A minibinder against a Plesiomonas shigelloides protein

The target is the PHA granule-associated protein from Plesiomonas shigelloides, or possibly one domain of it.

Target sequence: MSTEIFKTFADQAQNFYAPVYKYNRLLTENLEQLSKVQLSAAKAYSELGLEQIKAVGDIKDPQSLVAFGNKQLELVNKISKQLLDDTQKLSSMNEQFKKELETLTKDQLSHLQVNAN

Starting binder sequence: SWARELLPEFLRIVDDTKAENLAAYEEAVSDEDIPDGTRFAKRQRYLFAEAQLDGPAEAFTAAVERFERIEEERQ

Structure prediction before any mutation:
Amino acid sequence: MSTEIFKTFADQAQNFYAPVYKYNRLLTENLEQLSKVQLSAAKAYSELGLEQIKAVGDIKDPQSLVAFGNKQLELVNKISKQLLDDTQKLSSMNEQFKKELETLTKDQLSHLQVNAN
Amino acid sequence: SWARELLPEFLRIVDDTKAENLAAYEEAVSDEDIPDGTRFAKRQRYLFAEAQLDGPAEAFTAAVERFERIEEERQ
Repeated sequence: MSTEIFKTFADQAQNFYAPVYKYNRLLTENLEQLSKVQLSAAKAYSELGLEQIKAVGDIKDPQSLVAFGNKQLELVNKISKQLLDDTQKLSSMNEQFKKELETLTKDQLSHLQVNAN
Repeated sequence: SWARELLPEFLRIVDDTKAENLAAYEEAVSDEDIPDGTRFAKRQRYLFAEAQLDGPAEAFTAAVERFERIEEERQ
């Protein structure tokens, strides 16, 4: 069994399995970044909600009810602004992931053509 | 009571905000020229708005209910 035959099979195996590992790492890294953005947002919104539940107990007259209502309108606006910011982050992350995936796919095709010769 | 009349107006503002996010997503679904990442992001914005804008709505509902109980106790 010649060394050249073994080397050819080894190169083909490496070109097949190496991109699987790279795709898995790329996916894991992008899922981690996405999870961090979503978890940070969920924590921020939960803390805002807890503050409002505590403030309900201070409502004893019409003026405090109107003031609380105005604070809820401010929170609606704040949440809407945060949603816009998070949307822009998610859009950027998705486009970055697509570009990295395209680059890795082009590199894999280049490796397959070299080894096929 | 006047407090109970305020609640529907507040809830309408919340529902209008949710509807704006839904409309933006629906427009993105029908627009073939929008990048996939933008369409994905608008879907996430709509879903997150549906989940997160309930907080202020529930808080104000609870505040109205508490105020009405206090008013009943004064009578």

Every structure and binding outcome here is a computed prediction, and none has been measured.

Round 1 takes the starting binder as the baseline and makes three swaps in its second helix: lysine 42 to threonine, alanine 59 to isoleucine and alanine 63 to isoleucine. The lysine grazes the target's Thr87, and both alanines rest on its Phe68. The trio is expected to hurt badly and is dropped. No reliable pose emerges, but two branched side chains may crowd a spot where methyl groups fit.

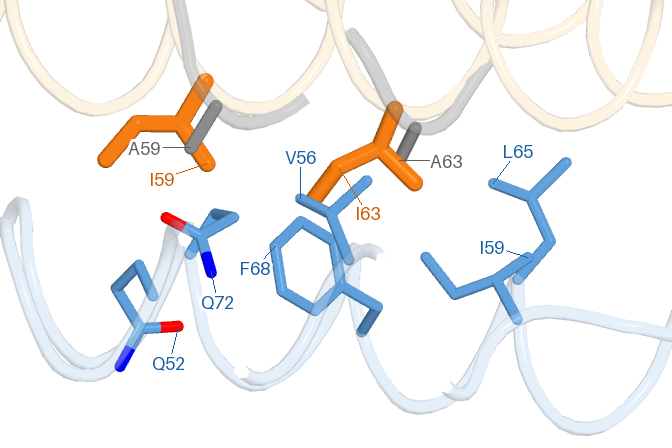
Isoleucines 59 and 63, overlaid on the earlier pose near target Phe68, with old side chains gray, new ones orange and target residues blue. Throughout, dashed lines are the polar contacts of just the one model drawn; some don't hold up in repeat predictions, and the text doesn't count them.

Round 2 changes threonine 38 to leucine, leucine 53 to isoleucine and alanine 63 to methionine. The threonine brushes the target's Ser91 and Glu95, the leucine lies against its Val76 and Ile79, and the alanine meets its Phe68. This variant is far inferior by the score. Its placement is uncertain, and any of the three swaps could be responsible.

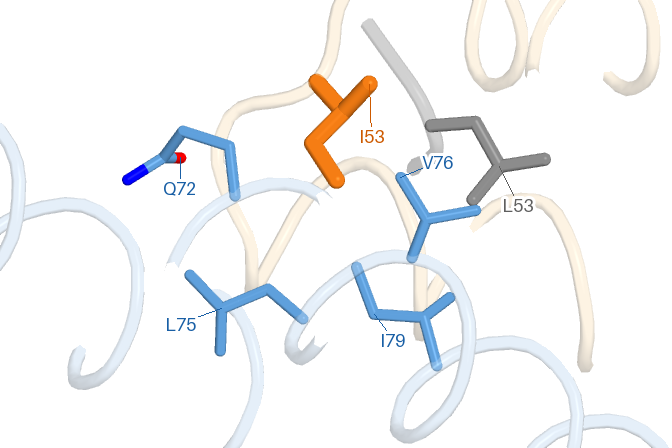
Leucine 53 to isoleucine, overlaid on the earlier pose beside target Val76 and Ile79.

Round 3 swaps only alanine 63 to tyrosine, at the contact with target Phe68. The change is predicted to be severely damaging, and the complex has no dependable pose. Two aromatic rings can pack well together, but only with enough room, which this position probably lacks.

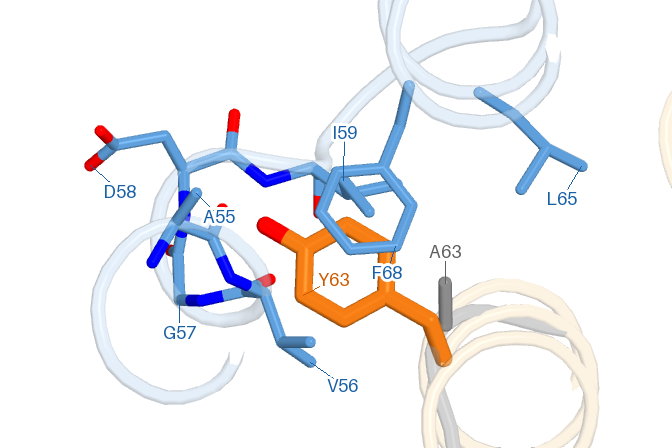
Alanine 63 to tyrosine, overlaid on the earlier pose near target Val56, Ile59 and Phe68.

Round 4 combines phenylalanine 10 to alanine, lysine 42 to arginine and phenylalanine 48 to leucine. Binder Phe10, in the first helix, covers the target's Gln72 and Leu73, while Lys42 skims its Thr87 and Phe48 meets its Leu83. The set is expected to hurt. There is no trustworthy pose to inspect, though removing two rings plausibly costs buried hydrophobic surface.

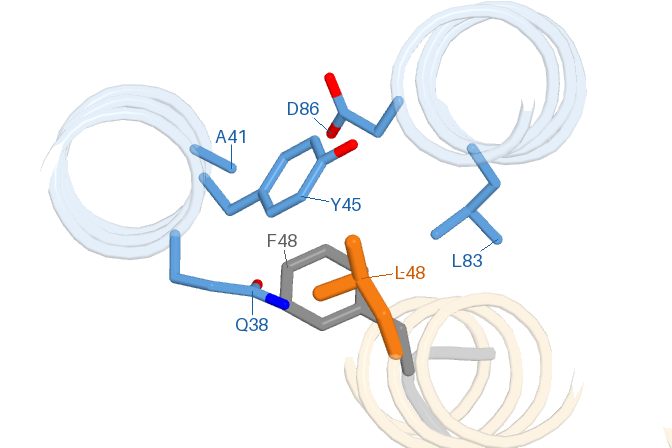
Phenylalanine 48 to leucine, overlaid on the earlier pose near target Tyr45 and Leu83.

In round 5 the swap is arginine 66 to alanine. The arginine leans on the target's Val56 and Gly57 and hydrogen bonds to the backbone of its Gly57 and Ile59. Alanine is inferior by the score and leaves the pose unresolved. A methyl group can neither reach that far nor donate hydrogen bonds, so an anchor is probably lost.

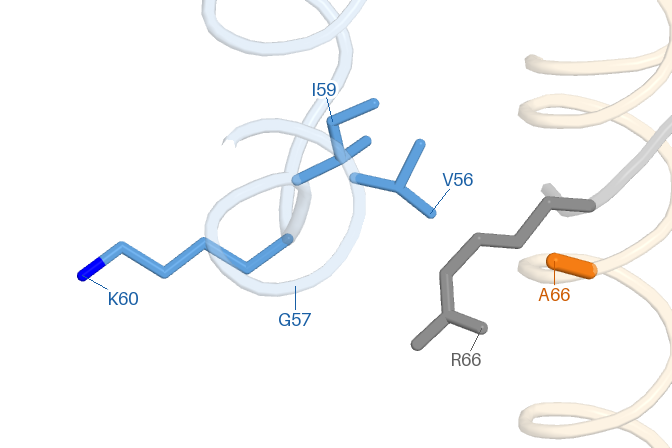
Arginine 66 to alanine, with target Val56, Gly57, Ile59 and Lys60.

Round 6 tries glutamine 52 to arginine, arginine 66 to serine and phenylalanine 67 to tyrosine. The glutamine touches the target's Tyr45, the arginine holds its backbone at Gly57 and Ile59, and the phenylalanine sits against its Asp61, Pro62 and Leu65. Together they are predicted to be damaging, with no clear docking. Shortening residue 66 might be enough to explain this, which leaves the other two swaps hard to judge.

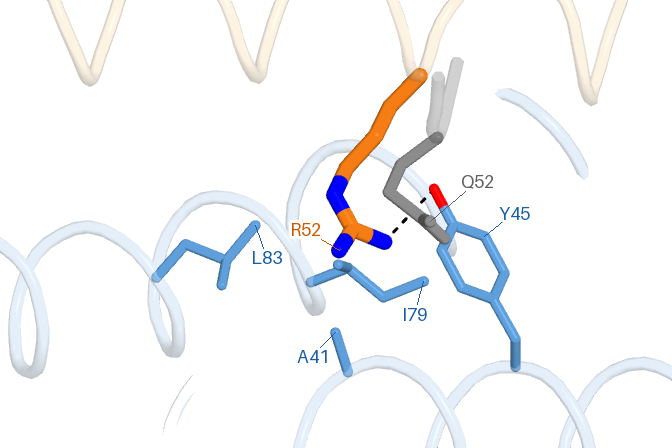
Glutamine 52 to arginine, near target Tyr45, Ile79 and Leu83.

Round 7 brings phenylalanine 10 to tyrosine, phenylalanine 60 to histidine and arginine 66 to glutamate. Binder Phe10 lies on the target's Gln72 and Leu73, Phe60 on its Leu65, Phe68 and Gly69, and Arg66 bonds to its backbone. The combination is expected to hurt greatly, and no convincing pose forms. Both rings become more polar and glutamate cannot donate arginine's hydrogen bonds, so several penalties may add up.

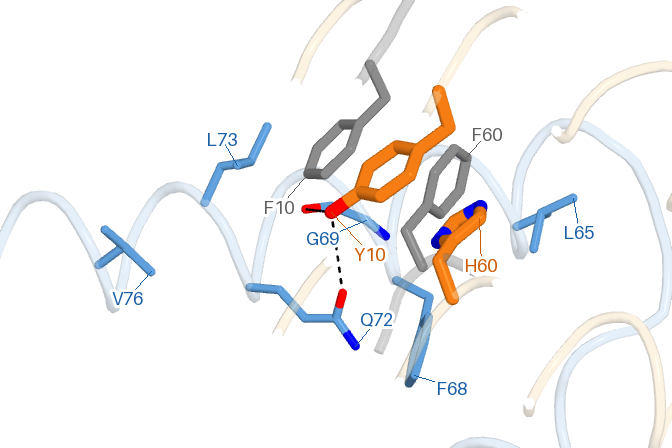
Phenylalanine 10 to tyrosine and phenylalanine 60 to histidine, along the target from Leu65 to Val76.

Round 8 changes arginine 66 to asparagine, on its own, where the binder meets target Val56, Gly57 and Ile59. By the score the result is inferior, and its pose is again uncertain. Asparagine can donate hydrogen bonds, so the starting design seems to need arginine's reach or charge as well. It remains the baseline.

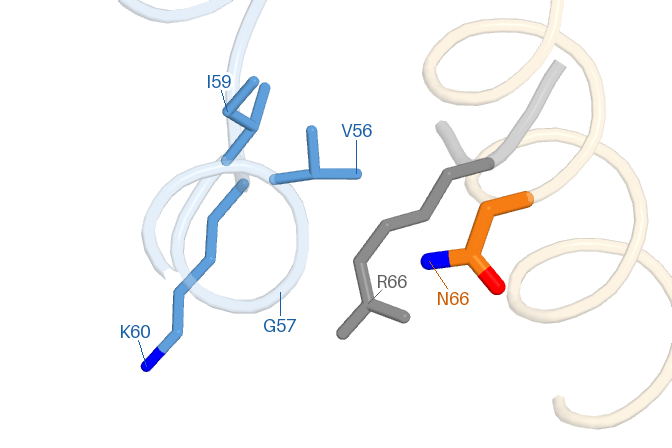
Arginine 66 to asparagine, beside target Val56, Gly57 and Ile59.

Round 9 swaps aspartate 33 to glycine, lysine 42 to histidine and arginine 45 to glutamine. The aspartate sits in the binder's loop with no lasting target contact, the lysine grazes target Thr87, and the arginine lies across target Leu84 and Thr87. This set is predicted to be strongly advantageous, and all three swaps enter the baseline.

The binder shifts its pose. Its His42 rests on the target's Thr87 and Leu90, and its Gln45 on the target's Ala41, Asp86 and Leu90, while Gly33 stays unengaged. In the first helix, binder Thr17 gains target Val76 and binder Asn21 hydrogen bonds to target Ser80, although binder Ala41 and Gln44 lose earlier contacts. Replacing two long, positive side chains may let the helices settle closer, and glycine may ease the loop, but the credit cannot be divided.

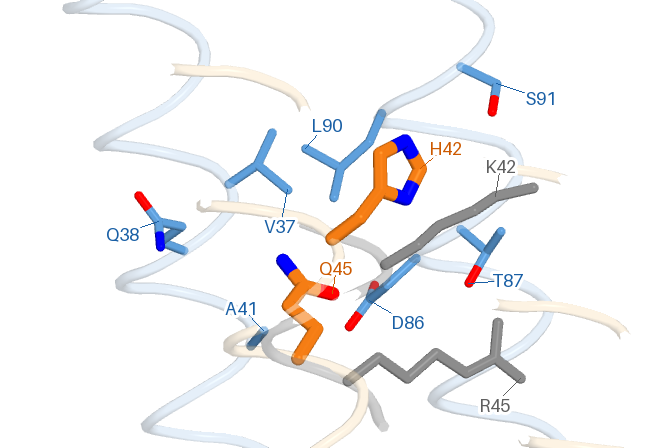
Lysine 42 to histidine and arginine 45 to glutamine, with the old binder overlaid on the new pose near target Asp86, Thr87 and Leu90.

Round 10 changes threonine 17 to proline, where the binder's first helix touches target Val76. The swap is expected to hurt a great deal, and no credible pose remains. Proline lacks the backbone hydrogen that holds a helix together, so it probably distorts this one.

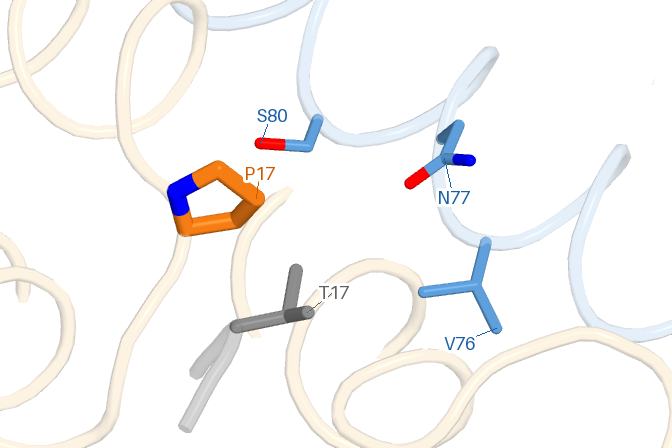
Threonine 17 to proline, overlaid on the earlier pose near target Val76, Asn77 and Ser80.

Round 11 makes the swaps phenylalanine 10 to asparagine, threonine 38 to isoleucine and alanine 63 to valine. These residues touch the target's Gln72 and Leu73, its Asn94, and its Phe68, respectively. The prediction is that they are damaging. Binder Asn10 keeps only Leu73, Ile38 merely brushes target Leu34 and Leu90, and Val63 trades Phe68 for target Ile59 and Leu65. Binder Arg66 also lets go of target Gly57. Thinner packing and crowding at position 63 could both contribute.

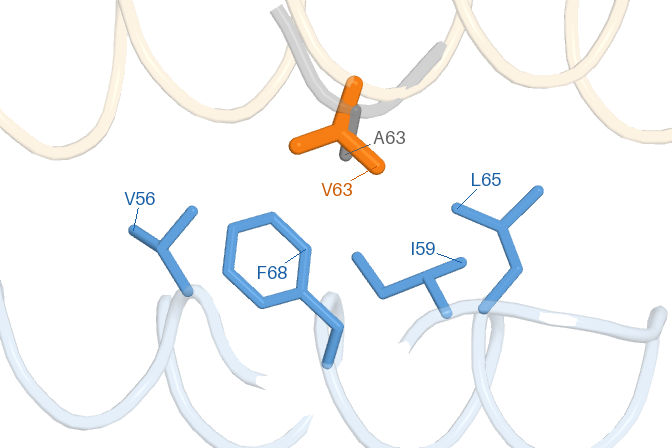
Alanine 63 to valine, among target Val56, Ile59, Leu65 and Phe68.

Round 12 tries asparagine 21 to phenylalanine, glutamine 45 to leucine and phenylalanine 67 to leucine. The asparagine bonds to target Ser80 and touches Leu83, the glutamine meets target Ala41, Asp86 and Leu90, and the phenylalanine spans target Ile59, Asp61, Pro62 and Leu65. The swaps are predicted to be tolerated, with no real gain, so the baseline stays. Binder Phe21 gives up the hydrogen bond but adds target Ile79, Leu45 trades target Ala41 for Leu83, and Leu67 keeps only Asp61 and Leu65. Gains and losses may cancel.

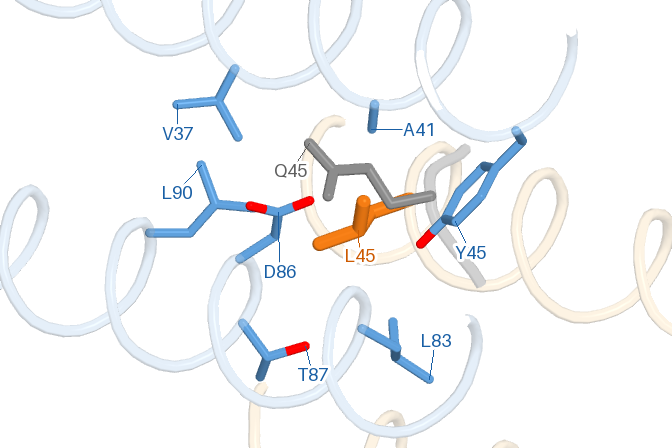
Glutamine 45 to leucine, near target Leu83, Asp86 and Leu90.

Round 13 swaps tryptophan 2 to lysine at the start of the binder, where the ring covers target Pro62, Leu65 and Val66. Lysine is expected to hurt. It finds no stable partner, probably because a flexible, charged side chain does better in water than on this greasy patch.

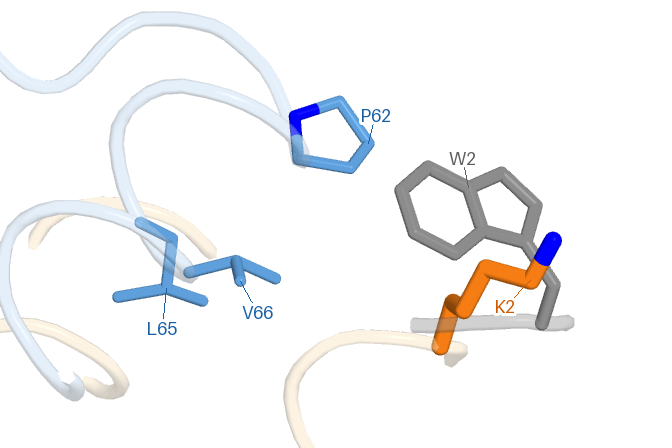
Tryptophan 2 to lysine, beside target Pro62, Leu65 and Val66.

Round 14 changes the binder's alanine 41 to leucine, next to target Gln38 and Leu90. The score is about level, and the swap is not kept. The leucine retains Leu90 and reaches target Asn30 and Leu31 in place of Gln38. There appears to be space here, but filling it earns little.

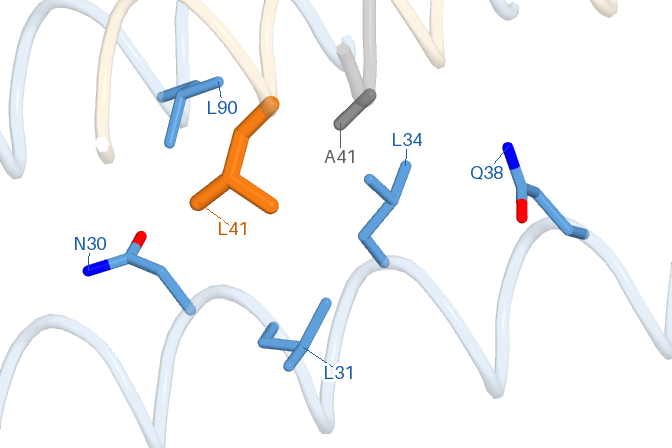
Alanine 41 to leucine, near target Asn30, Leu31, Gln38 and Leu90.

Round 15 groups phenylalanine 10 to tyrosine, asparagine 21 to serine and leucine 53 to valine. The ring lies on the target's Gln72 and Leu73, the asparagine on its Ser80 and Leu83, and the leucine on its Val76 and Ile79. The group is predicted to be highly damaging. Tyrosine keeps both partners, but serine loses the hydrogen bond and valine no longer reaches Val76. Binder Pro56 loses Val76 too, and Ala59 and Ala63 come off target Phe68. The shorter side chains may leave the middle of the interface underfilled.

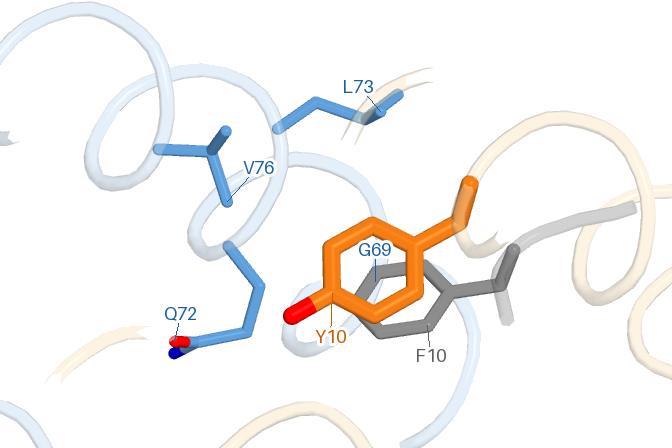
Phenylalanine 10 to tyrosine, against target Gln72 and Leu73.

Round 16 swaps proline 35 to leucine in the binder's loop, where the proline only just reaches target Asn94 and Phe97. Leucine is far superior by the score and joins the baseline. Its side chain settles against Phe97 and its backbone hydrogen bonds to Asn94. Nearby, binder Thr38 gains a hydrogen bond to Asn94 and contact with target Leu90, while binder His42 bonds to target Ser91. A freer backbone and a longer hydrophobic side chain probably seat this whole end better, even though binder Asn21 packs less on target Ser80 and binder Arg66 leaves target Val56 and Gly57.

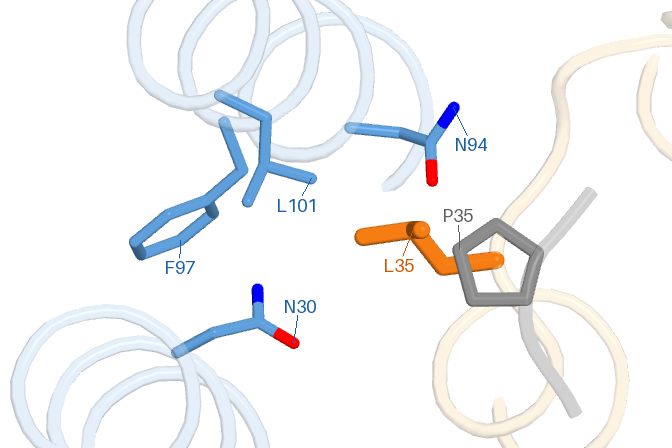
Proline 35 to leucine, beside target Asn94, Phe97 and Leu101.

Round 17 changes proline 56 to leucine in the second helix, where the proline nestles among target Gln52, Gln72 and Val76. This is expected to hurt severely. The binder takes a different pose, with the leucine on target Gln72 and Leu73. Proline's compact ring, or the shape it gives the helix, probably underlies the earlier fit.

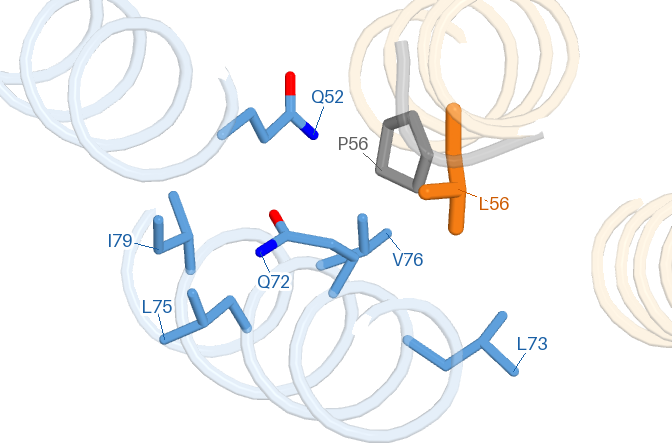
Proline 56 to leucine, near target Gln72, Leu73 and Val76.

Round 18 swaps leucine 6 to glutamine, isoleucine 34 to leucine and phenylalanine 60 to methionine. The leucine has no regular target partner, the isoleucine skims target Asn94, and the phenylalanine covers target Leu65 and Gly69. The variant comes out inferior by the score. Binder Gln6 stays unengaged and Leu34 sits more closely on Asn94, but Met60 loses Leu65. Binder Asp31 also gives up its salt bridge to target Lys98, and Gln45 its hydrogen bond to target Gln38. These losses may outweigh the loop's new contacts with Lys98.

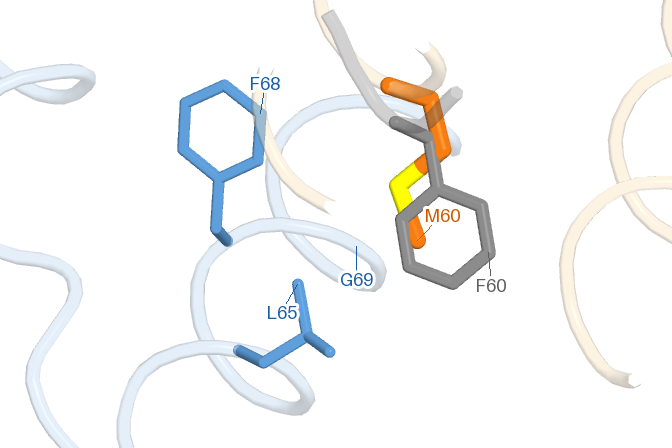
Phenylalanine 60 to methionine, near target Leu65, Phe68 and Gly69.

Round 19 changes arginine 74 to asparagine, near the binder's end, where the arginine hydrogen bonds to the backbone of target Lys60. The swap is predicted to be very damaging. Asparagine makes no sustained contact, and binder Ala41 and Pro56 lose target Gln38 and Gln72, respectively. The long arginine probably pins down this end of the helix.

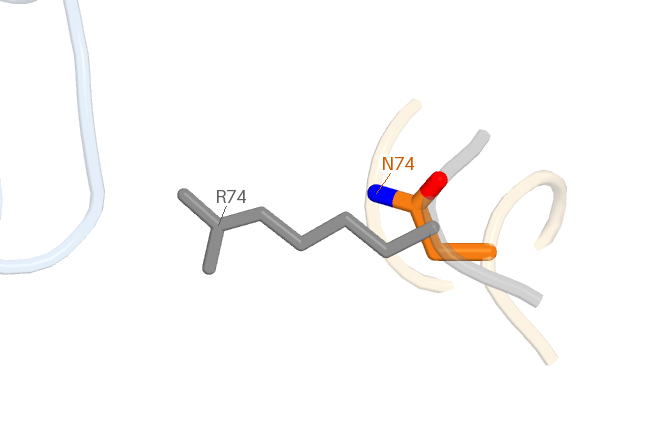
Arginine 74 to asparagine, with the old binder overlaid on the new pose and no target residue close enough to draw.

The best design overall is the baseline from round 16, far superior to the start by the score and with a confidently predicted interface. It carries glycine 33, leucine 35, histidine 42 and glutamine 45.

Final binder sequence: SWARELLPEFLRIVDDTKAENLAAYEEAVSDEGILDGTRFAHRQQYLFAEAQLDGPAEAFTAAVERFERIEEERQ

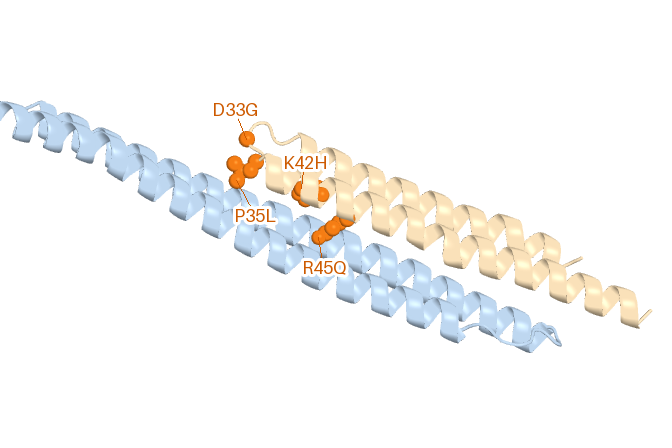
The whole final complex, with the target pale blue, the binder pale orange and the side chains that differ from the start as orange spheres.

The predictions favor a binder that covers a long, mostly hydrophobic strip of this target and is fastened at both ends. At one end, binder Trp2 covers the target's Pro62, Leu65 and Val66, and Arg74 reaches its Lys60 backbone, both supported by single swaps. Arg66 matters in the starting pose but is not a steady contact in the final one. At the other end, the favored arrangement is Leu35 against target Phe97, with its backbone and binder Thr38 bonding to target Asn94. Binder His42 and Gln45, introduced together with Gly33, bond to target Ser91 and Gln38.

In between, the predictions favor compact Pro56 against target Gln72 and Val76, and small alanines at 59 and 63 against target Phe68. Phenylalanines at 10 and 60 and leucine at 53 also look worth keeping, though they were only changed alongside other residues. Position 41 accepts more bulk without benefit. The things to avoid are a large side chain at 63, a charged one at 2, a short one at 74, and a proline at 17 in the first helix.